Designing a minibinder against phosphocarrier protein HPr

How does a small helical protein grip a surface where greasy side chains lie among polar and charged ones? This site on the phosphocarrier protein HPr, from Eubacteriales, asks a binder to cover methionine, tyrosine and isoleucine while accommodating nearby hydroxyls, carboxylates and an arginine.

Target sequence: MVRAELTVMNEQGIHLGPANIIANLADKFESQIHFKTEYMDVNAKSIINLISGTFRQGDKILCVCSGPDEKEALEAMRDVLSRSLEGAKL

Starting binder, 67 residues: SNKLKEFEEIVKELLESDMPEIVKLMIKELKKMAKTSTEPKQKKFIKELIKIAERLLKEYEEEKANQ

In silico complex, binder last:
Amino acid sequence: MVRAELTVMNEQGIHLGPANIIANLADKFESQIHFKTEYMDVNAKSIINLISGTFRQGDKILCVCSGPDEKEALEAMRDVLSRSLEGAKL
Amino acid sequence: SNKLKEFEEIVKELLESDMPEIVKLMIKELKKMAKTSTEPKQKKFIKELIKIAERLLKEYEEEKANQ
């Protein structure tokens, strides 16, 4: 199990479009991937969980990855959360 | 709180985009999360999110029924 505090950098937070991008990326990994805050614990592979988590620009989240590719999963989440995802349609 | 207002705006945007099925799925997942949460603060917060989403969904469905 690996974990890191990450910051949501997308200007409009994790709304439906960015949530789809994040969930599809997370789904490439066998590891479990969770975003945790003081108020929420959401499955990063679920678009519905992500948009329900109410994540806005500047929010700090604890990313917890557990599984055979946990290190790669964490670095993928670090990368995607550090980017602006506005206008990206993957 | 500020987070509750942010959630309300997310749900309003989904309903304005005519996506009530997404809101229904959000309510279902939030209810599951509230049921399995062992943290009283998280459980309380999630229950507030459910109240907001159910209220807005009910209002949306009533507005559609009147059109």

Every structure and binding outcome here comes from computation rather than measurement. In the starting model, binder helix 1 lies against target T54 and R56, helix 2 against target I48, I51, S52 and M40, and helix 3 against target E38, Y39 and M40. Each variant is built from and compared with the best design so far, the incumbent.

Would the L49H variant lose grip on the target? Prediction: yes, its grip loosens. Histidine on helix 3 touches target M40 as leucine does, but binder F45 loses its contact with that methionine. The rigid, polar ring may disturb the packing around it.

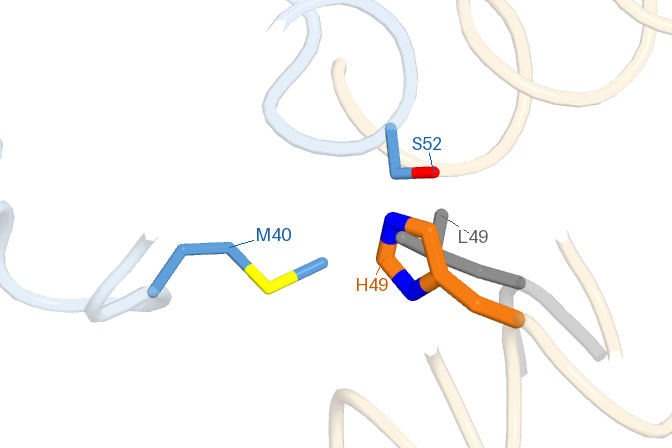
L49H near target M40 and S52, with the old side chain gray, the new one orange and target residues blue. In every panel, a dashed line is a polar contact in that particular model; the text follows the consensus of the predictions, so the two can differ.

Does M33V raise, lower or preserve binding? Prediction: it lowers binding sharply. Methionine on helix 2 rests against target M40, whereas the valine variant has no reliable placement. A short, branched side chain may lack the reach, and valine also suits helices less well.

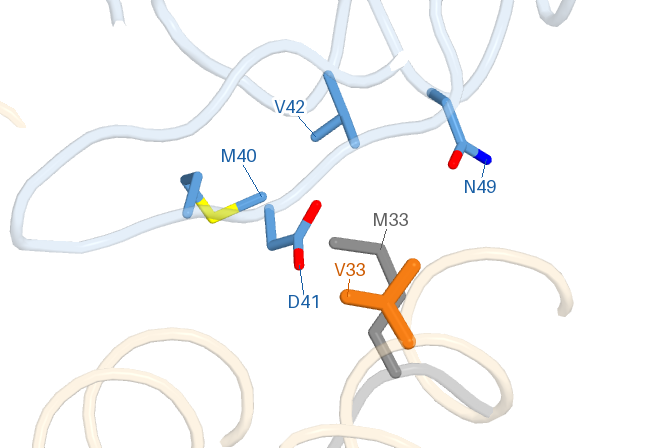
M33V near target M40, V42 and N49.

Should we expect F45I to improve the binder? Prediction: no, expect a steep decline. Phenylalanine on helix 3 lies against target Y39 and M40, and with isoleucine no convincing complex emerges. Hydrophobicity alone seems unable to replace the flat ring.

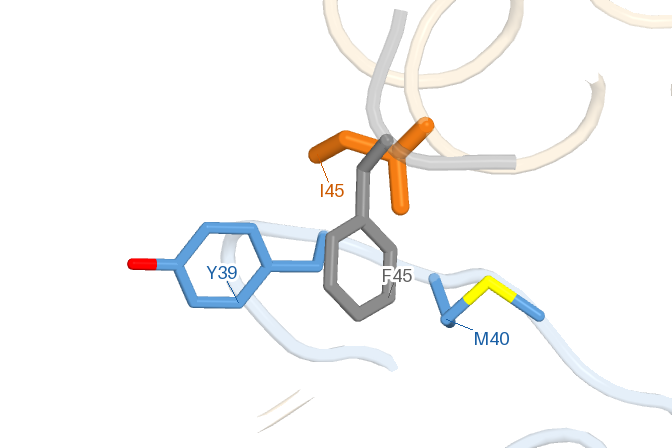
F45I near target Y39 and M40.

Would E6R weaken the binder's hold? Prediction: no, the hold tightens. Glutamate on helix 1 forms a salt bridge with target R56. Arginine gives that up but still lies against R56, and hydrogen bonds to the backbone of target Q12. Binder K3 gains contact with target Y39, while binder F7 and L49 replace I10 against target T54. This wider rearrangement may outweigh the lost charge pair. The E6R variant becomes the incumbent.

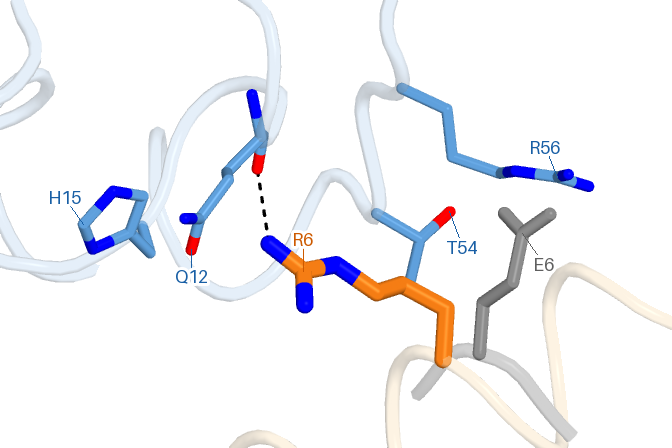
E6R near target Q12, T54 and R56.

Is binding raised, lowered or preserved by M33Q? Prediction: it is roughly preserved. Glutamine trades packing against target M40 for a hydrogen bond to target N49, and binder I46 also leaves M40. The polar bond plausibly offsets these losses. The incumbent keeps methionine.

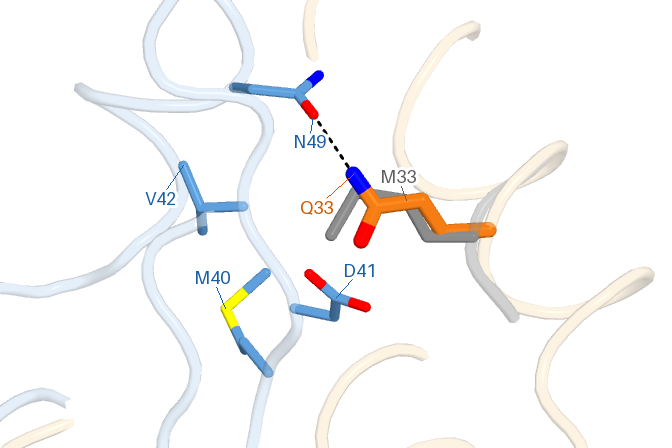
M33Q near target M40 and N49.

If we introduce Q42I/F45T, should the binder improve? Prediction: no, expect a decline. On helix 3, isoleucine keeps glutamine's contacts with target Y39 and M40 but loses its hydrogen bond to the target T37 backbone. Threonine retains only Y39 of phenylalanine's two partners. Binder M33 and L49 also lose packing, and binder R6 changes partners. Neither substitution can be blamed alone.

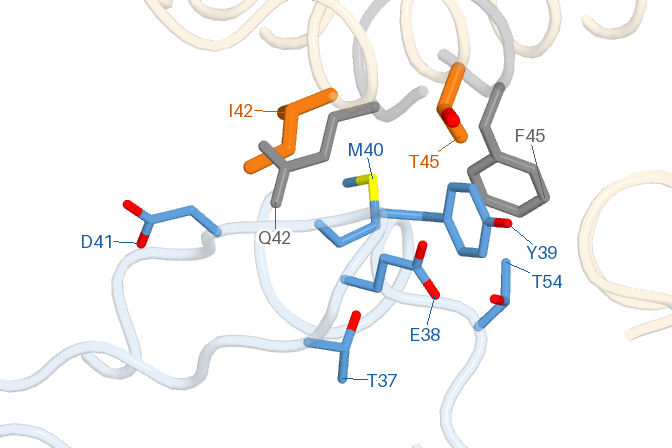
Q42I/F45T near target T37, Y39 and M40.

Would L49W loosen the grip? Prediction: yes, severely. In the incumbent, leucine fits against target M40 and T54, but the tryptophan variant cannot be placed with confidence. Its large double ring probably exceeds the available space.

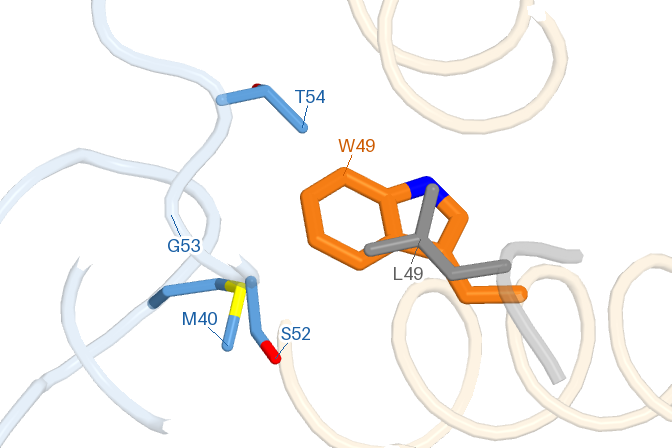
L49W near target M40, S52 and T54.

Does L30H/M33W raise, lower or preserve binding? Prediction: it lowers binding greatly. On helix 2, leucine originally touches target S52 and methionine target M40. The variant yields no dependable complex. Crowding by two rings is plausible, but their effects cannot be separated.

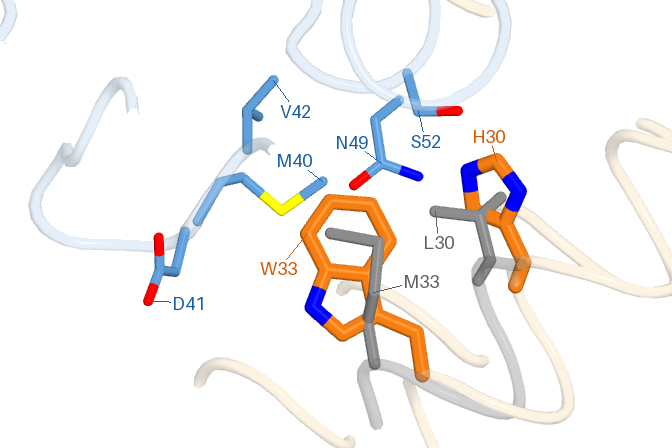
L30H/M33W near target M40, N49 and S52.

Should M33R make a better binder? Prediction: no, a worse one. Arginine exchanges packing against target M40 for hydrogen bonds to target N49 and the target D41 backbone. Binder L14 and I22 gain contact with target L16, but binder L49 leaves M40. Since glutamine is tolerated here, arginine's length or charge is a likelier problem than polarity alone.

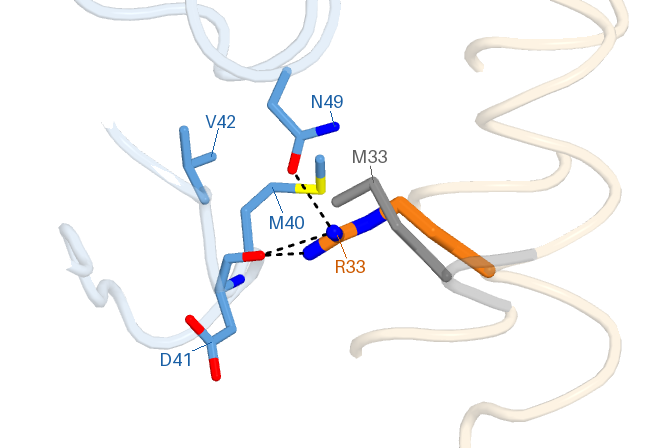
M33R near target M40, D41 and N49.

Would the M19R variant lose grip? Prediction: yes, its grip weakens. This binder loop position only grazes target L16 with either side chain, so the contacts do not explain the decline.

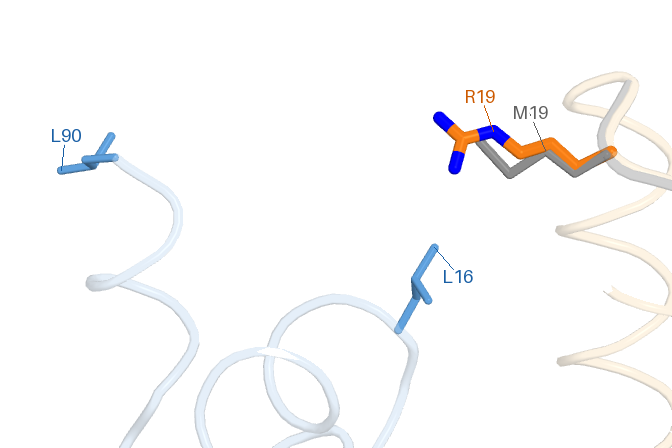
M19R near target L16 and L90.

Does N2Q strengthen, weaken or preserve binding? Prediction: it roughly preserves it. Near the binder's amino terminus, a glancing contact with target R56 becomes a hydrogen bond. Such a bond may gain little when water can supply the same interaction. The substitution is not kept.

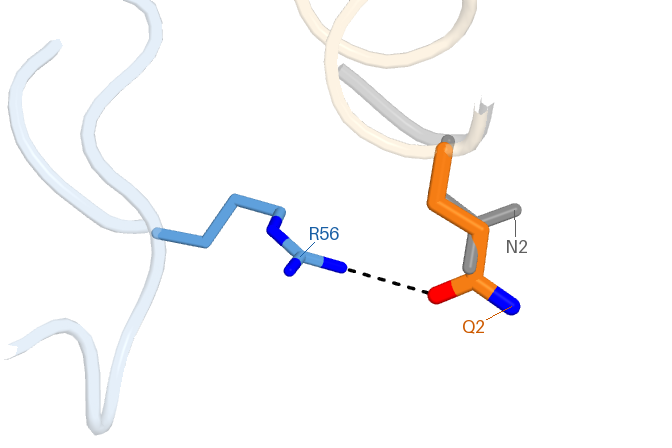
N2Q near target R56.

Can we expect improvement from F45H? Prediction: no, expect little change. Histidine keeps phenylalanine's contacts with target Y39 and M40, although binder M33 and I46 leave M40 and binder L49 leaves target T54. Set beside F45I, this suggests that a flat ring matters more than greasiness. Phenylalanine stays.

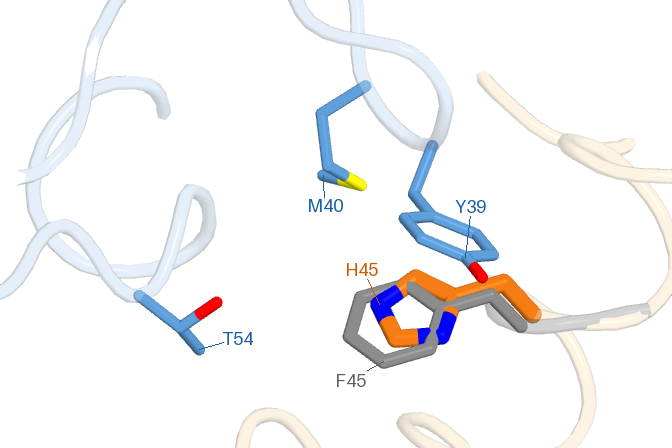
F45H near target Y39, M40 and T54.

Would F7Y/Q42Y cost the binder grip? Prediction: yes, a great deal. Binder F7 lies against target T54, while binder Q42 bonds to the target T37 backbone and touches target Y39 and M40. With both tyrosines, no credible bound arrangement appears. Either the added hydroxyl at 7 or the bulk at 42 could be responsible.

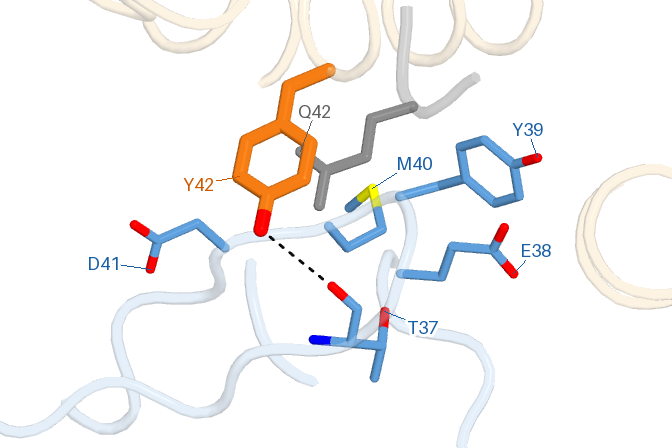
Q42Y near target T37, Y39 and M40.

Does N2T/F45T raise, lower or preserve binding? Prediction: it lowers binding sharply. Binder N2 only brushes target R56, whereas binder F45 covers target Y39 and M40. The variant's position on the target is uncertain. Losing the ring is the likelier cause, given F45I, but this pair does not isolate it.

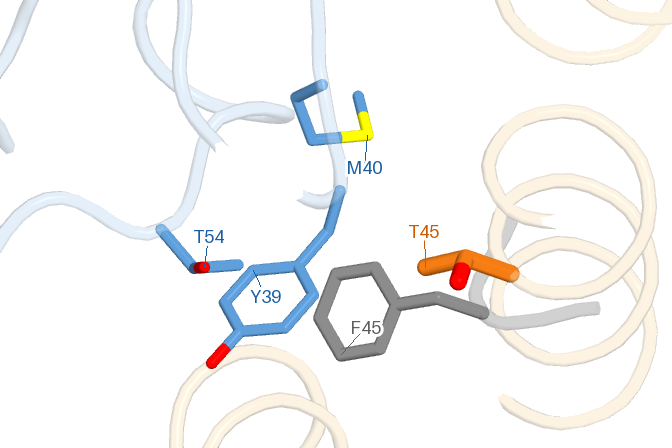
F45T near target Y39, M40 and T54.

If we introduce K3P/L49Q, should the binder improve? Prediction: yes, improvement is expected. Proline, at the start of helix 1, keeps lysine's contact with target Y39 but loses its salt bridge to target D59. Binder R6 takes over that bridge and moves its hydrogen bond from the backbone of target Q12 to that of T54, despite the nearby positive charge of target R56.

Glutamine keeps leucine's contact with target M40 and trades packing against target T54 for a hydrogen bond to the target S52 backbone. Binder L30 and M33 lose their contacts with target S52 and M40, respectively. The new polar pairings may outweigh the losses, though neither substitution earns the credit alone. Both join E6R in the incumbent.

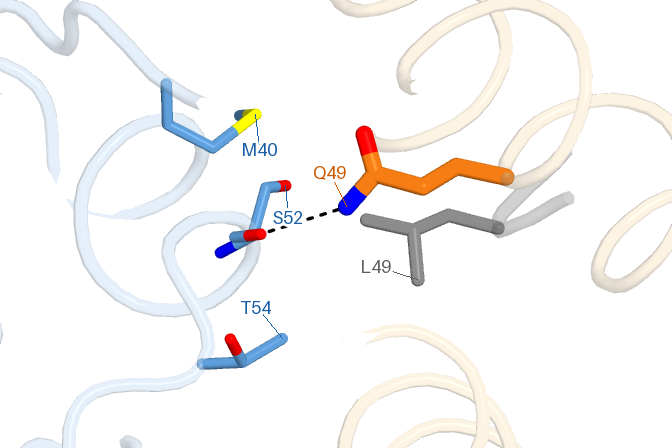
L49Q near target M40, S52 and T54.

Would L25A loosen the hold? Prediction: no, it stays about the same. Alanine on helix 2 still touches target I48, suggesting that leucine's extra carbons add little. The incumbent keeps leucine.

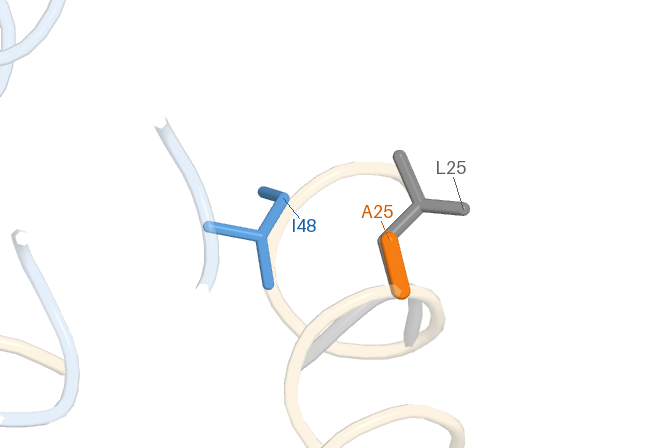
L25A near target I48.

Does L25A/E39S raise, lower or preserve binding? Prediction: it roughly preserves it. Alanine again maintains the contact with target I48, and binder loop position 39 makes no lasting target contact as glutamate or serine. Neither substitution is carried forward.

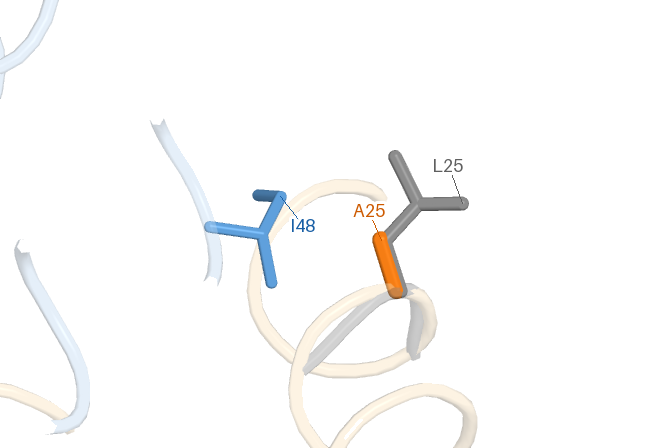
L25A beside target I48.

Should we expect I10A to improve the binder? Prediction: yes, expect a gain. Isoleucine on helix 1 rests against target T54 in the current incumbent, whereas alanine only skims target T54 and R56. Binder R6 also loses its packing against T54, and binder E9 its salt bridge to R56. These losses do not explain the gain, although relief of crowding or alanine's preference for helices might. I10A is kept.

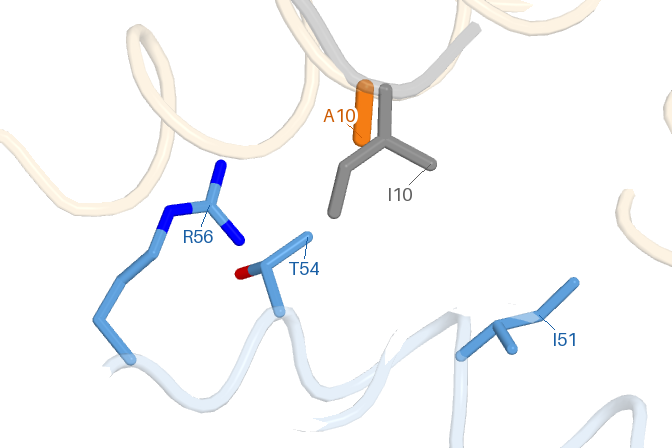
I10A near target I51, T54 and R56.

The best design overall is K3P/E6R/I10A/L49Q, which has a confidently modelled interface and is predicted to bind far better than the starting binder.

Final sequence: SNPLKRFEEAVKELLESDMPEIVKLMIKELKKMAKTSTEPKQKKFIKEQIKIAERLLKEYEEEKANQ

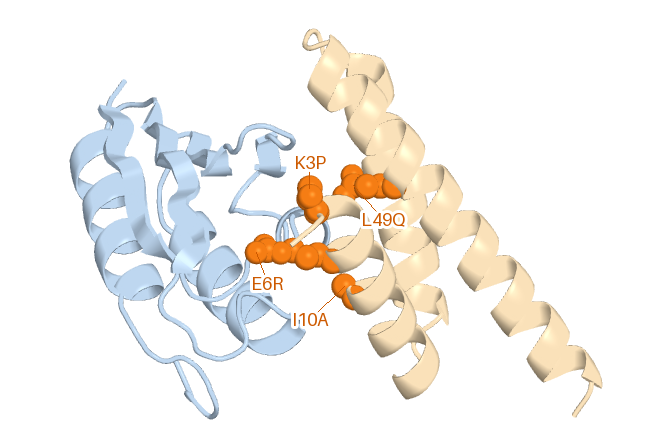
The final complex, with the target pale blue, the binder pale orange and the side chains of K3P/E6R/I10A/L49Q as orange spheres.

What does this target want? The predictions favor covering target Y39 and M40 with a flat ring at binder position 45, either phenylalanine or histidine. In the best design, binder Q42 also touches Y39, binder K41 pairs with target E38, and binder M26 covers target I48, I51 and S52, though none is tested alone. Binder position 49 suits a moderate side chain without a ring: leucine or, alongside P3, a glutamine that reaches the target S52 backbone. Position 33 suits an unbranched side chain of medium length, methionine or glutamine, while position 25 tolerates alanine.

On helix 1, the predictions favor arginine at 6, reaching target D59 and the target T54 backbone, and a small alanine at 10, with binder F7 retained against T54. They disfavor isoleucine at binder position 45 and probably threonine too, histidine or tryptophan at 49, valine or arginine at 33, arginine at 19, and the pairs L30H/M33W and F7Y/Q42Y.